Side-chain recognition between a minibinder and a GTA-2-like protein

The starting design was an 83-residue minibinder, modelled with a helix and a small sheet lying against a GTA-2-like protein from Hexamitinae. The target sequence may represent one domain of that protein.

Target: MCEAIYIPQKLYYRRGSMHTVAGEVNFQKAAILSNNRDLDISQQVAAEFHQGRCYPMLVNDSVSDEALQIINNAIKNCDTLVVVGDYKLQNFVAQAVADLPEQKQIVVVPVDAKPIHLMTGYYKAADGAIRHSLNIIPEYVILDSGLTDRISKDDVALVQKVVSQESETVMIAFTKEAQRISKELIAGYGTIDMPVWKERATNVVGITMLGQPCGKHVIAVLGL

Starting binder: MEGYEEISLEELSEESRREVRRLIERIERVLRRFYGPSVRLKSLRVFKASDKIAILELTFTYYRGEEEEQEVLAVLDEKNLRQ

Modelled complex:
Amino acid sequence: MCEAIYIPQKLYYRRGSMHTVAGEVNFQKAAILSNNRDLDISQQVAAEFHQGRCYPMLVNDSVSDEALQIINNAIKNCDTLVVVGDYKLQNFVAQAVADLPEQKQIVVVPVDAKPIHLMTGYYKAADGAIRHSLNIIPEYVILDSGLTDRISKDDVALVQKVVSQESETVMIAFTKEAQRISKELIAGYGTIDMPVWKERATNVVGITMLGQPCGKHVIAVLGL
Amino acid sequence: MEGYEEISLEELSEESRREVRRLIERIERVLRRFYGPSVRLKSLRVFKASDKIAILELTFTYYRGEEEEQEVLAVLDEKNLRQ
């Protein structure tokens, strides 16, 4: 089935971007989600948000129905989710929000150089099935190498290279192939070689960008 | 936390109580880097989500011209909760 192709509103990929971007995000109450391992990074991120109330939530990124229910209840009154973490935490948050009746503003702050599958709208559900939801697509993606040394200069340069390829845009007439590739990438994450994963993730980003031919909208691809 | 039974910290295993104290100390240390040395734990509430999962609701206070509060939620699973 063909799905609508989405382009995130804003991608930031320079050192210091977290500070710059925080002033642009309007919210009343934001959950700042992270695992315990990334507490320092998540608090550094939370300290940048001044426009509303921030509610840090420390979760394990292990999938369980109980953990999802806890987070669903805890975020009920938050209009915004700031996800400070790797693909496991990002997918956990996707599981928590995919079926909610209200859409929440999502800000993704990656803590390593791995792909952001949320941008495709696909996630791995708690039962292992690959599903799609518009609720999980972030409004902001902030790749700031100043937050952690797990994001290298080479990772940022790869993102910039992908972003600057506007003259290489290829119109792909079929979007269901993008859907199939996205499902394979999500299913194979953690089990396939990372250079192959990054190459495949780059192809998915290229396909999803073709639905908006302006060339100025960019999807963040961690690890590229 | 709404919908969950509140329990006392003493109902957790000794190992889990040590992990809770260690977590509180780490959160305080991190918050003090950003909000200054006045950061103090005001309250801790513990909720039972299952035999293996507890929920911590923490409230810290600090001063920036006036007293302010920071609420924090933490989920502990079987690796941290019980023997």

The binder's third strand paired with a target strand, Leu73 and Val75 making backbone hydrogen bonds to the target's Pro56 and Leu58. Its helix rested on the target surface from Asn36 to Ala47, while its amino terminus and sheet gathered around the target's Ile70. Nothing was measured in the laboratory; all structures and effects on binding came from computation. Each design was made from, and compared with, the best one so far, called the template.

The first design combined Leu23Glu and Arg26Val in the binder's helix. Leu23 had grazed the target's Asn36 and Leu58, while Arg26 had hydrogen-bonded to Asn36 and rested on Leu39. The predicted effect on affinity was strongly detrimental, and no reliable pose emerged. A charge near Leu58 or the loss of arginine's hydrogen bonds could have been responsible, but the two were not separated.

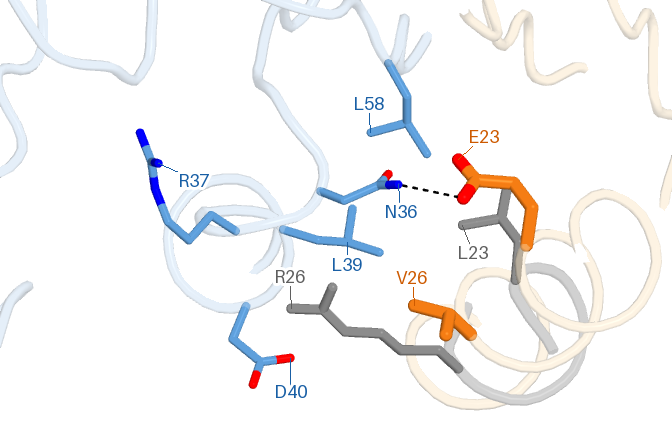
Leu23Glu and Arg26Val near the target's Asn36, Arg37, Leu39, Asp40 and Leu58, with old side chains gray, new ones orange and target residues blue. Throughout, dashed lines are the polar contacts of just the one model drawn; the text follows the consensus of the predictions, so the two can differ.

Arg26Met changed the same arginine alone, again removing the side chain that met the target's Asn36 and Leu39. The computed call was that binding fell sharply. The binder could not be placed with confidence. Methionine is long and flexible, but like valine it lacks the charged, hydrogen-bonding tip that this site probably required.

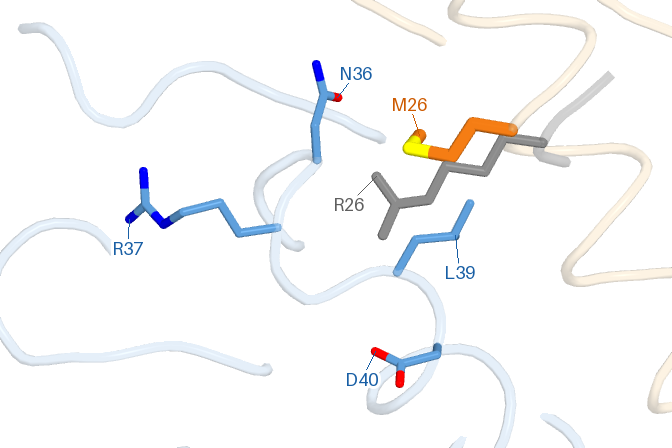
Arg26Met beside the target's Asn36, Arg37, Leu39 and Asp40.

Asp77Glu lengthened an acidic residue on the third strand that had only brushed the target's Asn60 and Ser62. In the model, this raised the binder's affinity, and the design became the template. Glu77 touched the same residues just as lightly. Elsewhere, the binder's Tyr35 gained a hydrogen bond to the target's Gln43, and its Val75 left the target's Val59. The local contacts did not explain the gain.

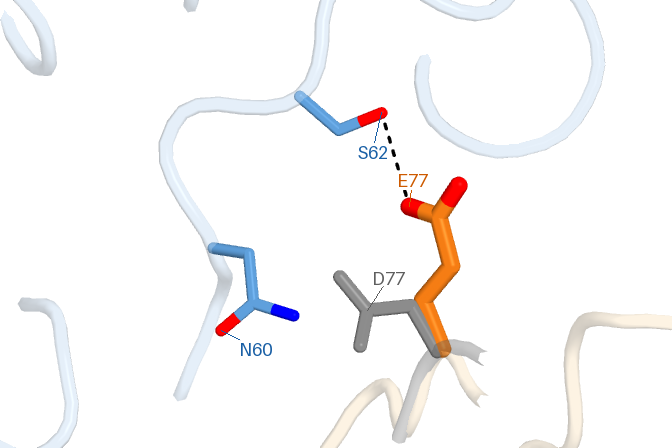
Asp77Glu beside the target's Asn60 and Ser62.

Phe34Ala removed a ring on the binder's helix that had lain against the target's Gln43 and Gln44. The expected effect on affinity was severely detrimental. Ala34 made no lasting contact, and the binder's Leu73 lost its packing on the target's Tyr55. A methyl group presumably could not cover the surface that the ring had buried.

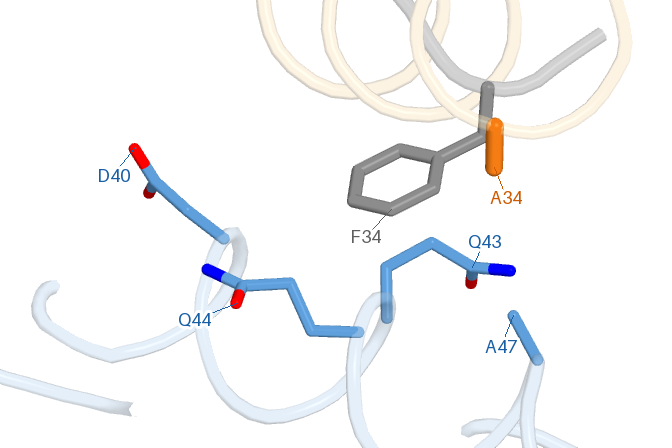
Phe34Ala with the target's Asp40, Gln43, Gln44 and Ala47.

Arg33Asn replaced the binder's salt-bridge partner for the target's Asp40. The prediction was that binding went down. Asn33 held no steady contact, probably because a short, neutral amide offered neither the reach nor the charge to pair with the carboxylate.

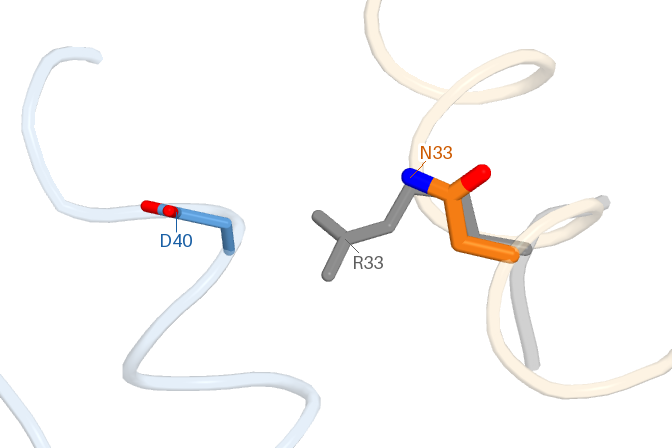
Arg33Asn opposite the target's Asp40.

Val75Phe enlarged a strand residue that had bonded through its backbone to the target's Leu58 and packed against Ile70. This lowered the binder's predicted affinity greatly and left no dependable pose. The ring may have been too large to fit while the two backbones stayed paired.

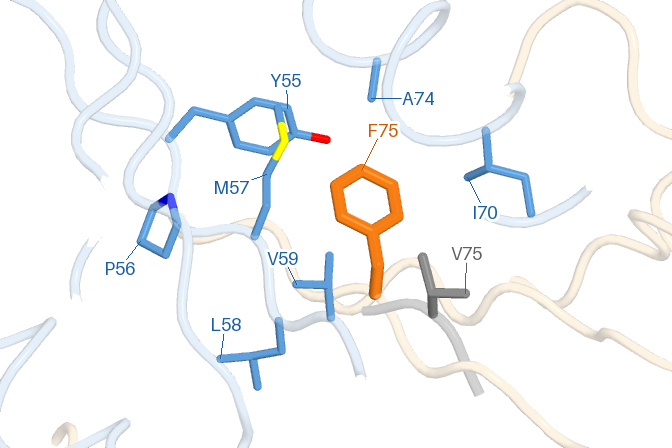
Val75Phe, laid onto the template's pose, among the target's Tyr55 to Val59, Ile70 and Ala74.

Ile27Val shortened a helix residue that had touched the target's Leu39 and Leu58. The computed effect on affinity was strongly unfavorable, with no convincing placement of the binder. Although only one carbon was removed, it may have been needed to fill the space between the two leucines. Valine also tends to be less comfortable in a helix.

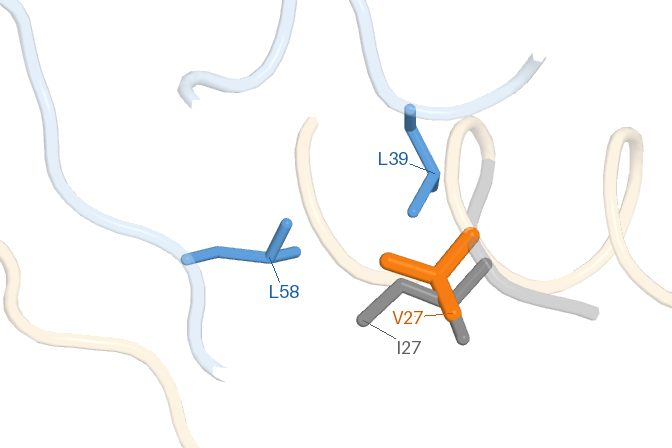
Ile27Val near the target's Leu39 and Leu58.

Leu73Ile moved the branch point of a residue that had packed on the target's Tyr55 and Met57 and made backbone bonds to Pro56 and Leu58. The call was for much weaker predicted binding. Ile73 nevertheless kept all these contacts. The binder's Met1 lost the target's Ile70 and Asn73, and its Arg26 lost Leu39, while its Ile53 and Val72 gained Ile70 and Leu58, respectively. The altered shape may have shifted the whole binder, though the contacts left the size of the penalty unexplained.

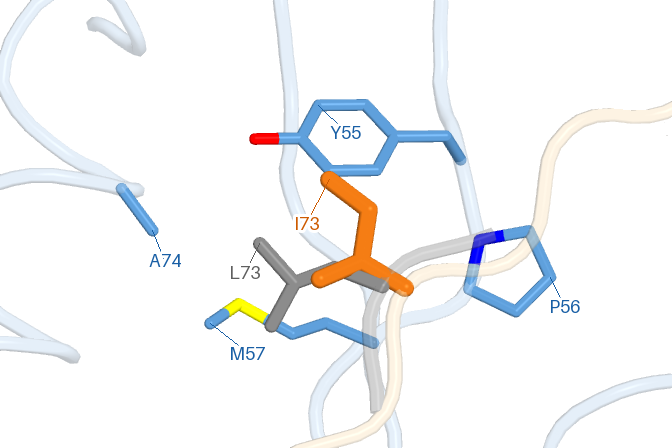
Leu73Ile with the target's Tyr55, Pro56, Met57 and Ala74.

Val72Tyr put an aromatic side chain where valine had touched only the target's Pro56. This raised the binder's modelled affinity, and the design, still carrying Glu77, became the template. Tyr72 kept Pro56, reached the target's Leu39 and Leu58, and hydrogen-bonded to Gln43. The binder's Arg26 also settled against the target's Arg37, while its Gln70 lost a bond to the backbone of Cys54. Tyrosine seemed to suit a spot with spare nonpolar surface for a ring and an amide nearby for a hydroxyl.

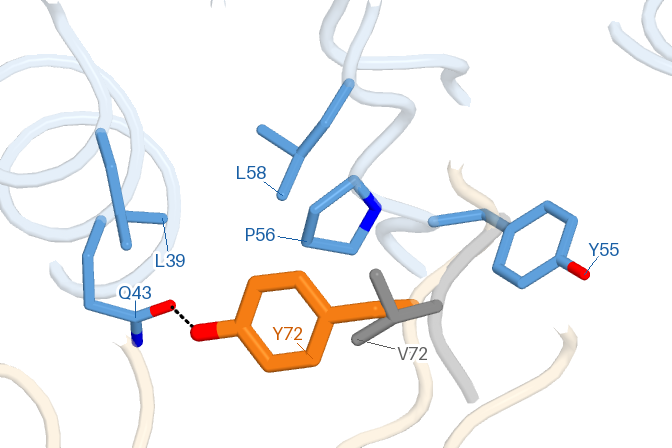
Val72Tyr with the target's Leu39, Gln43, Tyr55, Pro56 and Leu58.

Leu23Ile and Ile55Ala were made together. The binder's Leu23 had lightly touched the target's Asn36 and Leu58, and its Ile55 had rested on Ile70. The predicted effect on affinity was heavily detrimental, and no trustworthy pose was found. Either a reshaped helix residue or a cavity beside the target's Ile70 might have accounted for it.

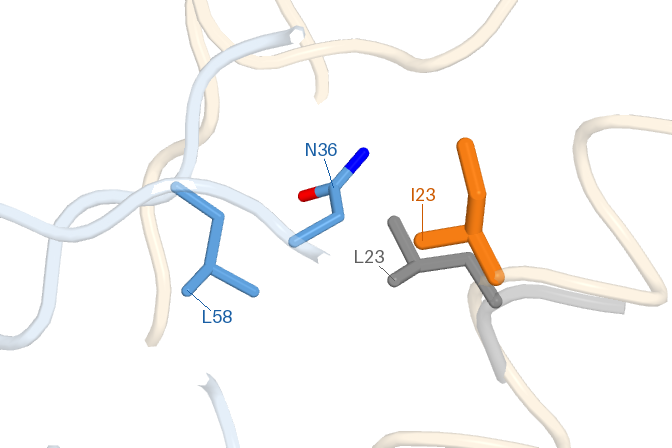
Leu23Ile, laid onto the template's pose, near the target's Asn36 and Leu58.

Arg22Glu reversed the charge of a helix residue that had no steady target contact. Binding was computed to drop steeply, and the binder's position became uncertain. No direct interaction explained this, although a change in overall charge or helix stability was possible.

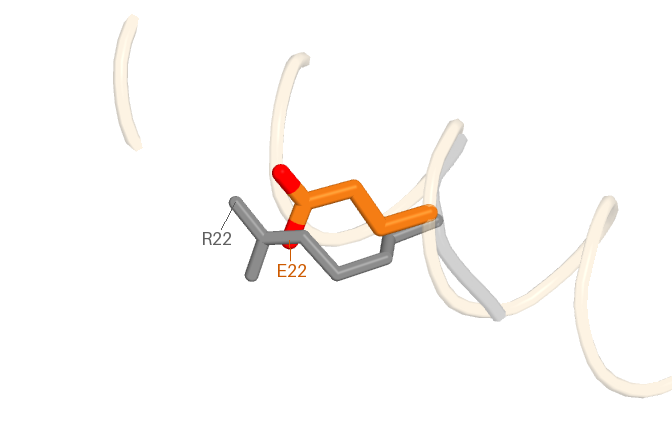
Arg22Glu, laid onto the template's pose, with no target residue close enough to draw.

Arg33His and Ala49His introduced histidines where the binder had formed a salt bridge with the target's Asp40 and packed on its Ile70. Together they greatly lowered the expected affinity, leaving no reliable pose. Histidine, short and mostly neutral, would probably have lost the salt bridge as asparagine had, and it might also have crowded the target's Ile70. The share of each replacement was unknown.

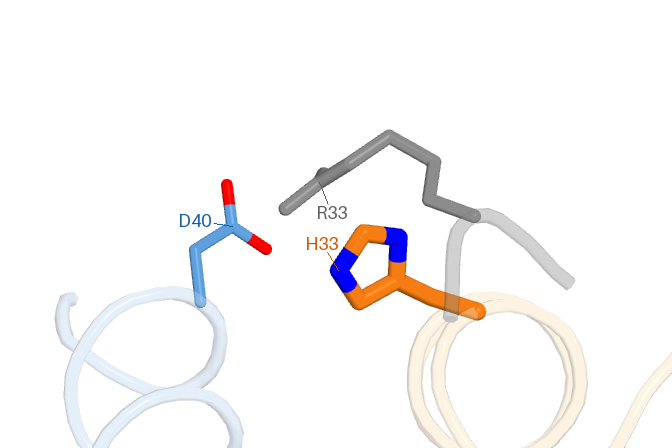
Arg33His, laid onto the template's pose, opposite the target's Asp40.

Leu81Val shortened a residue near the binder's carboxyl terminus that had made no lasting target contact. The modelled effect on affinity was detrimental. Val81 also stayed clear of the target, but the binder's Glu71 and Leu73 lost the target's Tyr55, and its Arg26 lost its packing on Arg37. The effect appeared to be indirect.

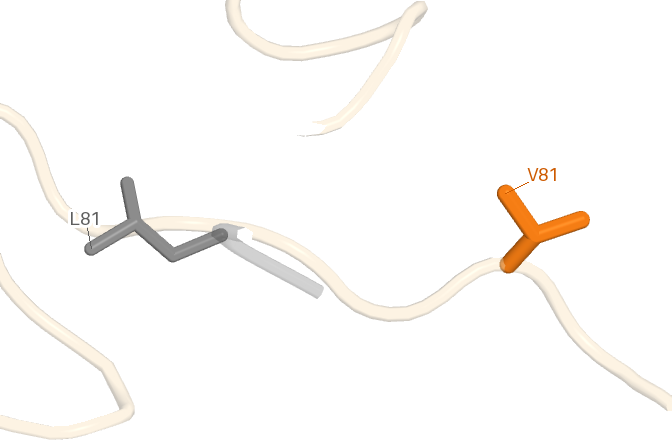
Leu81Val, with the old binder laid onto the new pose and no target residue close enough to draw.

Lys79Glu reversed a charge in the same terminal loop, again at a position without a steady target partner. The prediction was a large fall in binding, and no pose was convincing. The contacts offered no explanation. As with Arg22Glu, added negative charge may have been unwelcome near a target site containing Asp38, Asp40 and Glu66.

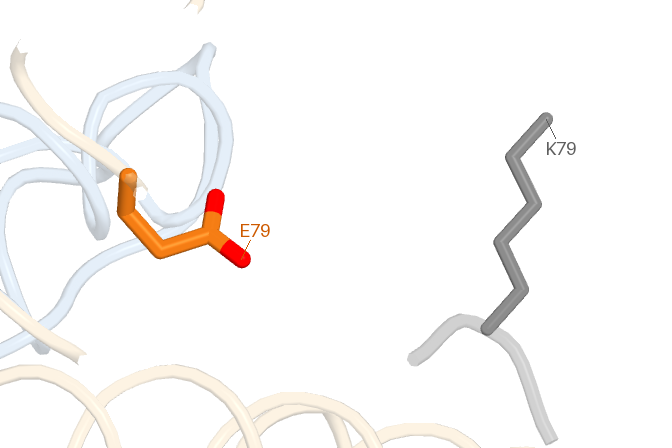
Lys79Glu, laid onto the template's pose, with no target residue close enough to draw.

Val75Tyr returned to the valine that bonded to the backbone of the target's Leu58 and, in this template, packed on Ala67 and Ile70. It lowered the binder's computed affinity severely. The binder again could not be placed confidently, and the agreement with phenylalanine suggested too little room for a ring, with or without a hydroxyl.

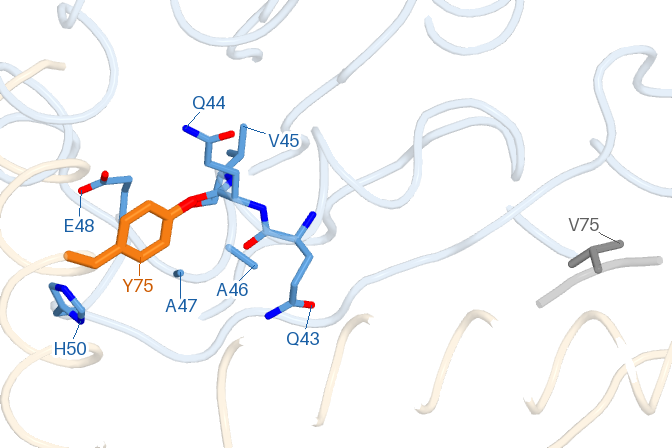
Val75Tyr, laid onto the template's pose, with the target's Gln43 to Glu48 and His50 drawn.

Ala49Val enlarged a first-strand residue that had rested on the target's Ile70. The expected effect on affinity was unfavorable. Val49 still touched Ile70, but the binder's Met1 lost the target's Ile70 and Ala74, and its Leu73 lost Met57. The extra bulk probably held neighboring side chains away, a reading consistent with the design containing His49.

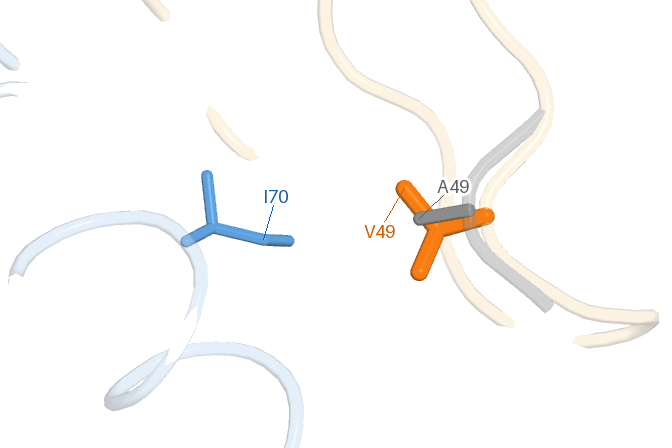
Ala49Val against the target's Ile70.

Leu23Ala trimmed, on its own, the helix leucine that had skimmed the target's Asn36 and Leu58. The call was that predicted binding went far down. Ala23 had no steady contact. The binder's Arg26 lost its packing and hydrogen bond with the target's Arg37, and its Glu77 lost a backbone bond to Asn60, although its Gln70 gained a bond to Gln43. Leucine may have braced the helix in its binding position, which would also fit both paired designs that replaced it.

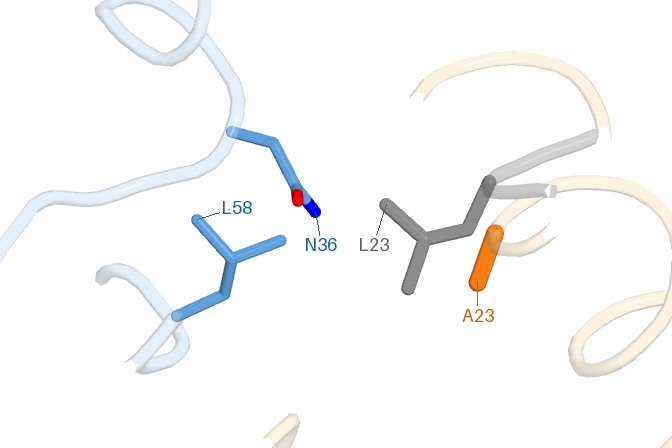
Leu23Ala near the target's Asn36 and Leu58.

Val39Ala and Lys48Leu changed a loop residue and a first-strand residue of the binder, neither in steady contact with the target. The pair raised the predicted affinity, and both were kept. The new side chains made no lasting contact either, while the binder's Phe34 lost the target's Ala47 and its Tyr72 lost Leu39. These contacts did not account for the gain, and neither replacement could be credited alone.

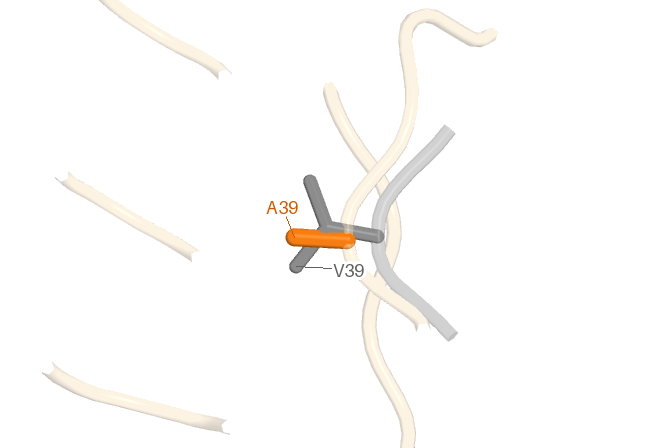
Val39Ala, with no target residue close enough to draw.

That design was the best overall. It carried Val39Ala, Lys48Leu, Val72Tyr and Asp77Glu, had a confidently modelled interface, and was predicted to bind far better than the starting design.

Final binder: MEGYEEISLEELSEESRREVRRLIERIERVLRRFYGPSARLKSLRVFLASDKIAILELTFTYYRGEEEEQEYLAVLEEKNLRQ

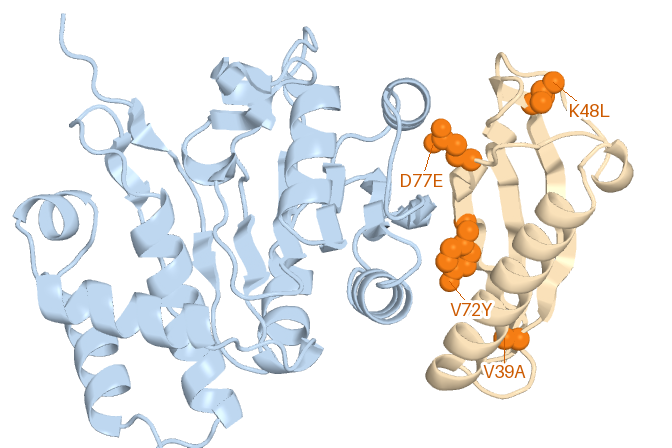
The whole final complex, with the target pale blue, the binder pale orange and side chains that differ from the start as orange spheres.

The predictions favored a binder that paired its strand with the target's Pro56 and Leu58, using leucine at binder position 73 and a compact valine at 75. Tyrosine was preferred at 72, where it covered the target's Pro56 and bonded to Gln43, and glutamate at 77, which in the final model bonded to the target's Ser64. On the binder's helix, they favored arginines at 26 and 33 for the target's Asn36, Arg37 and Asp40, phenylalanine at 34 over its Gln43 and Gln44, and the full bulk of Leu23 and Ile27. Against the target's Ile70, a small alanine at binder position 49 was preferred.

The changes to avoid, by the same predictions, were rings at binder position 75, added bulk at 49, loss of the interface arginines, and trimming or rebranching of the fitted hydrophobic residues, even Leu73Ile or Ile27Val. Away from the interface, the models also disfavored glutamate in place of the binder's Arg22 or Lys79 and valine in place of its Leu81, so a position without target contacts was not necessarily free to change.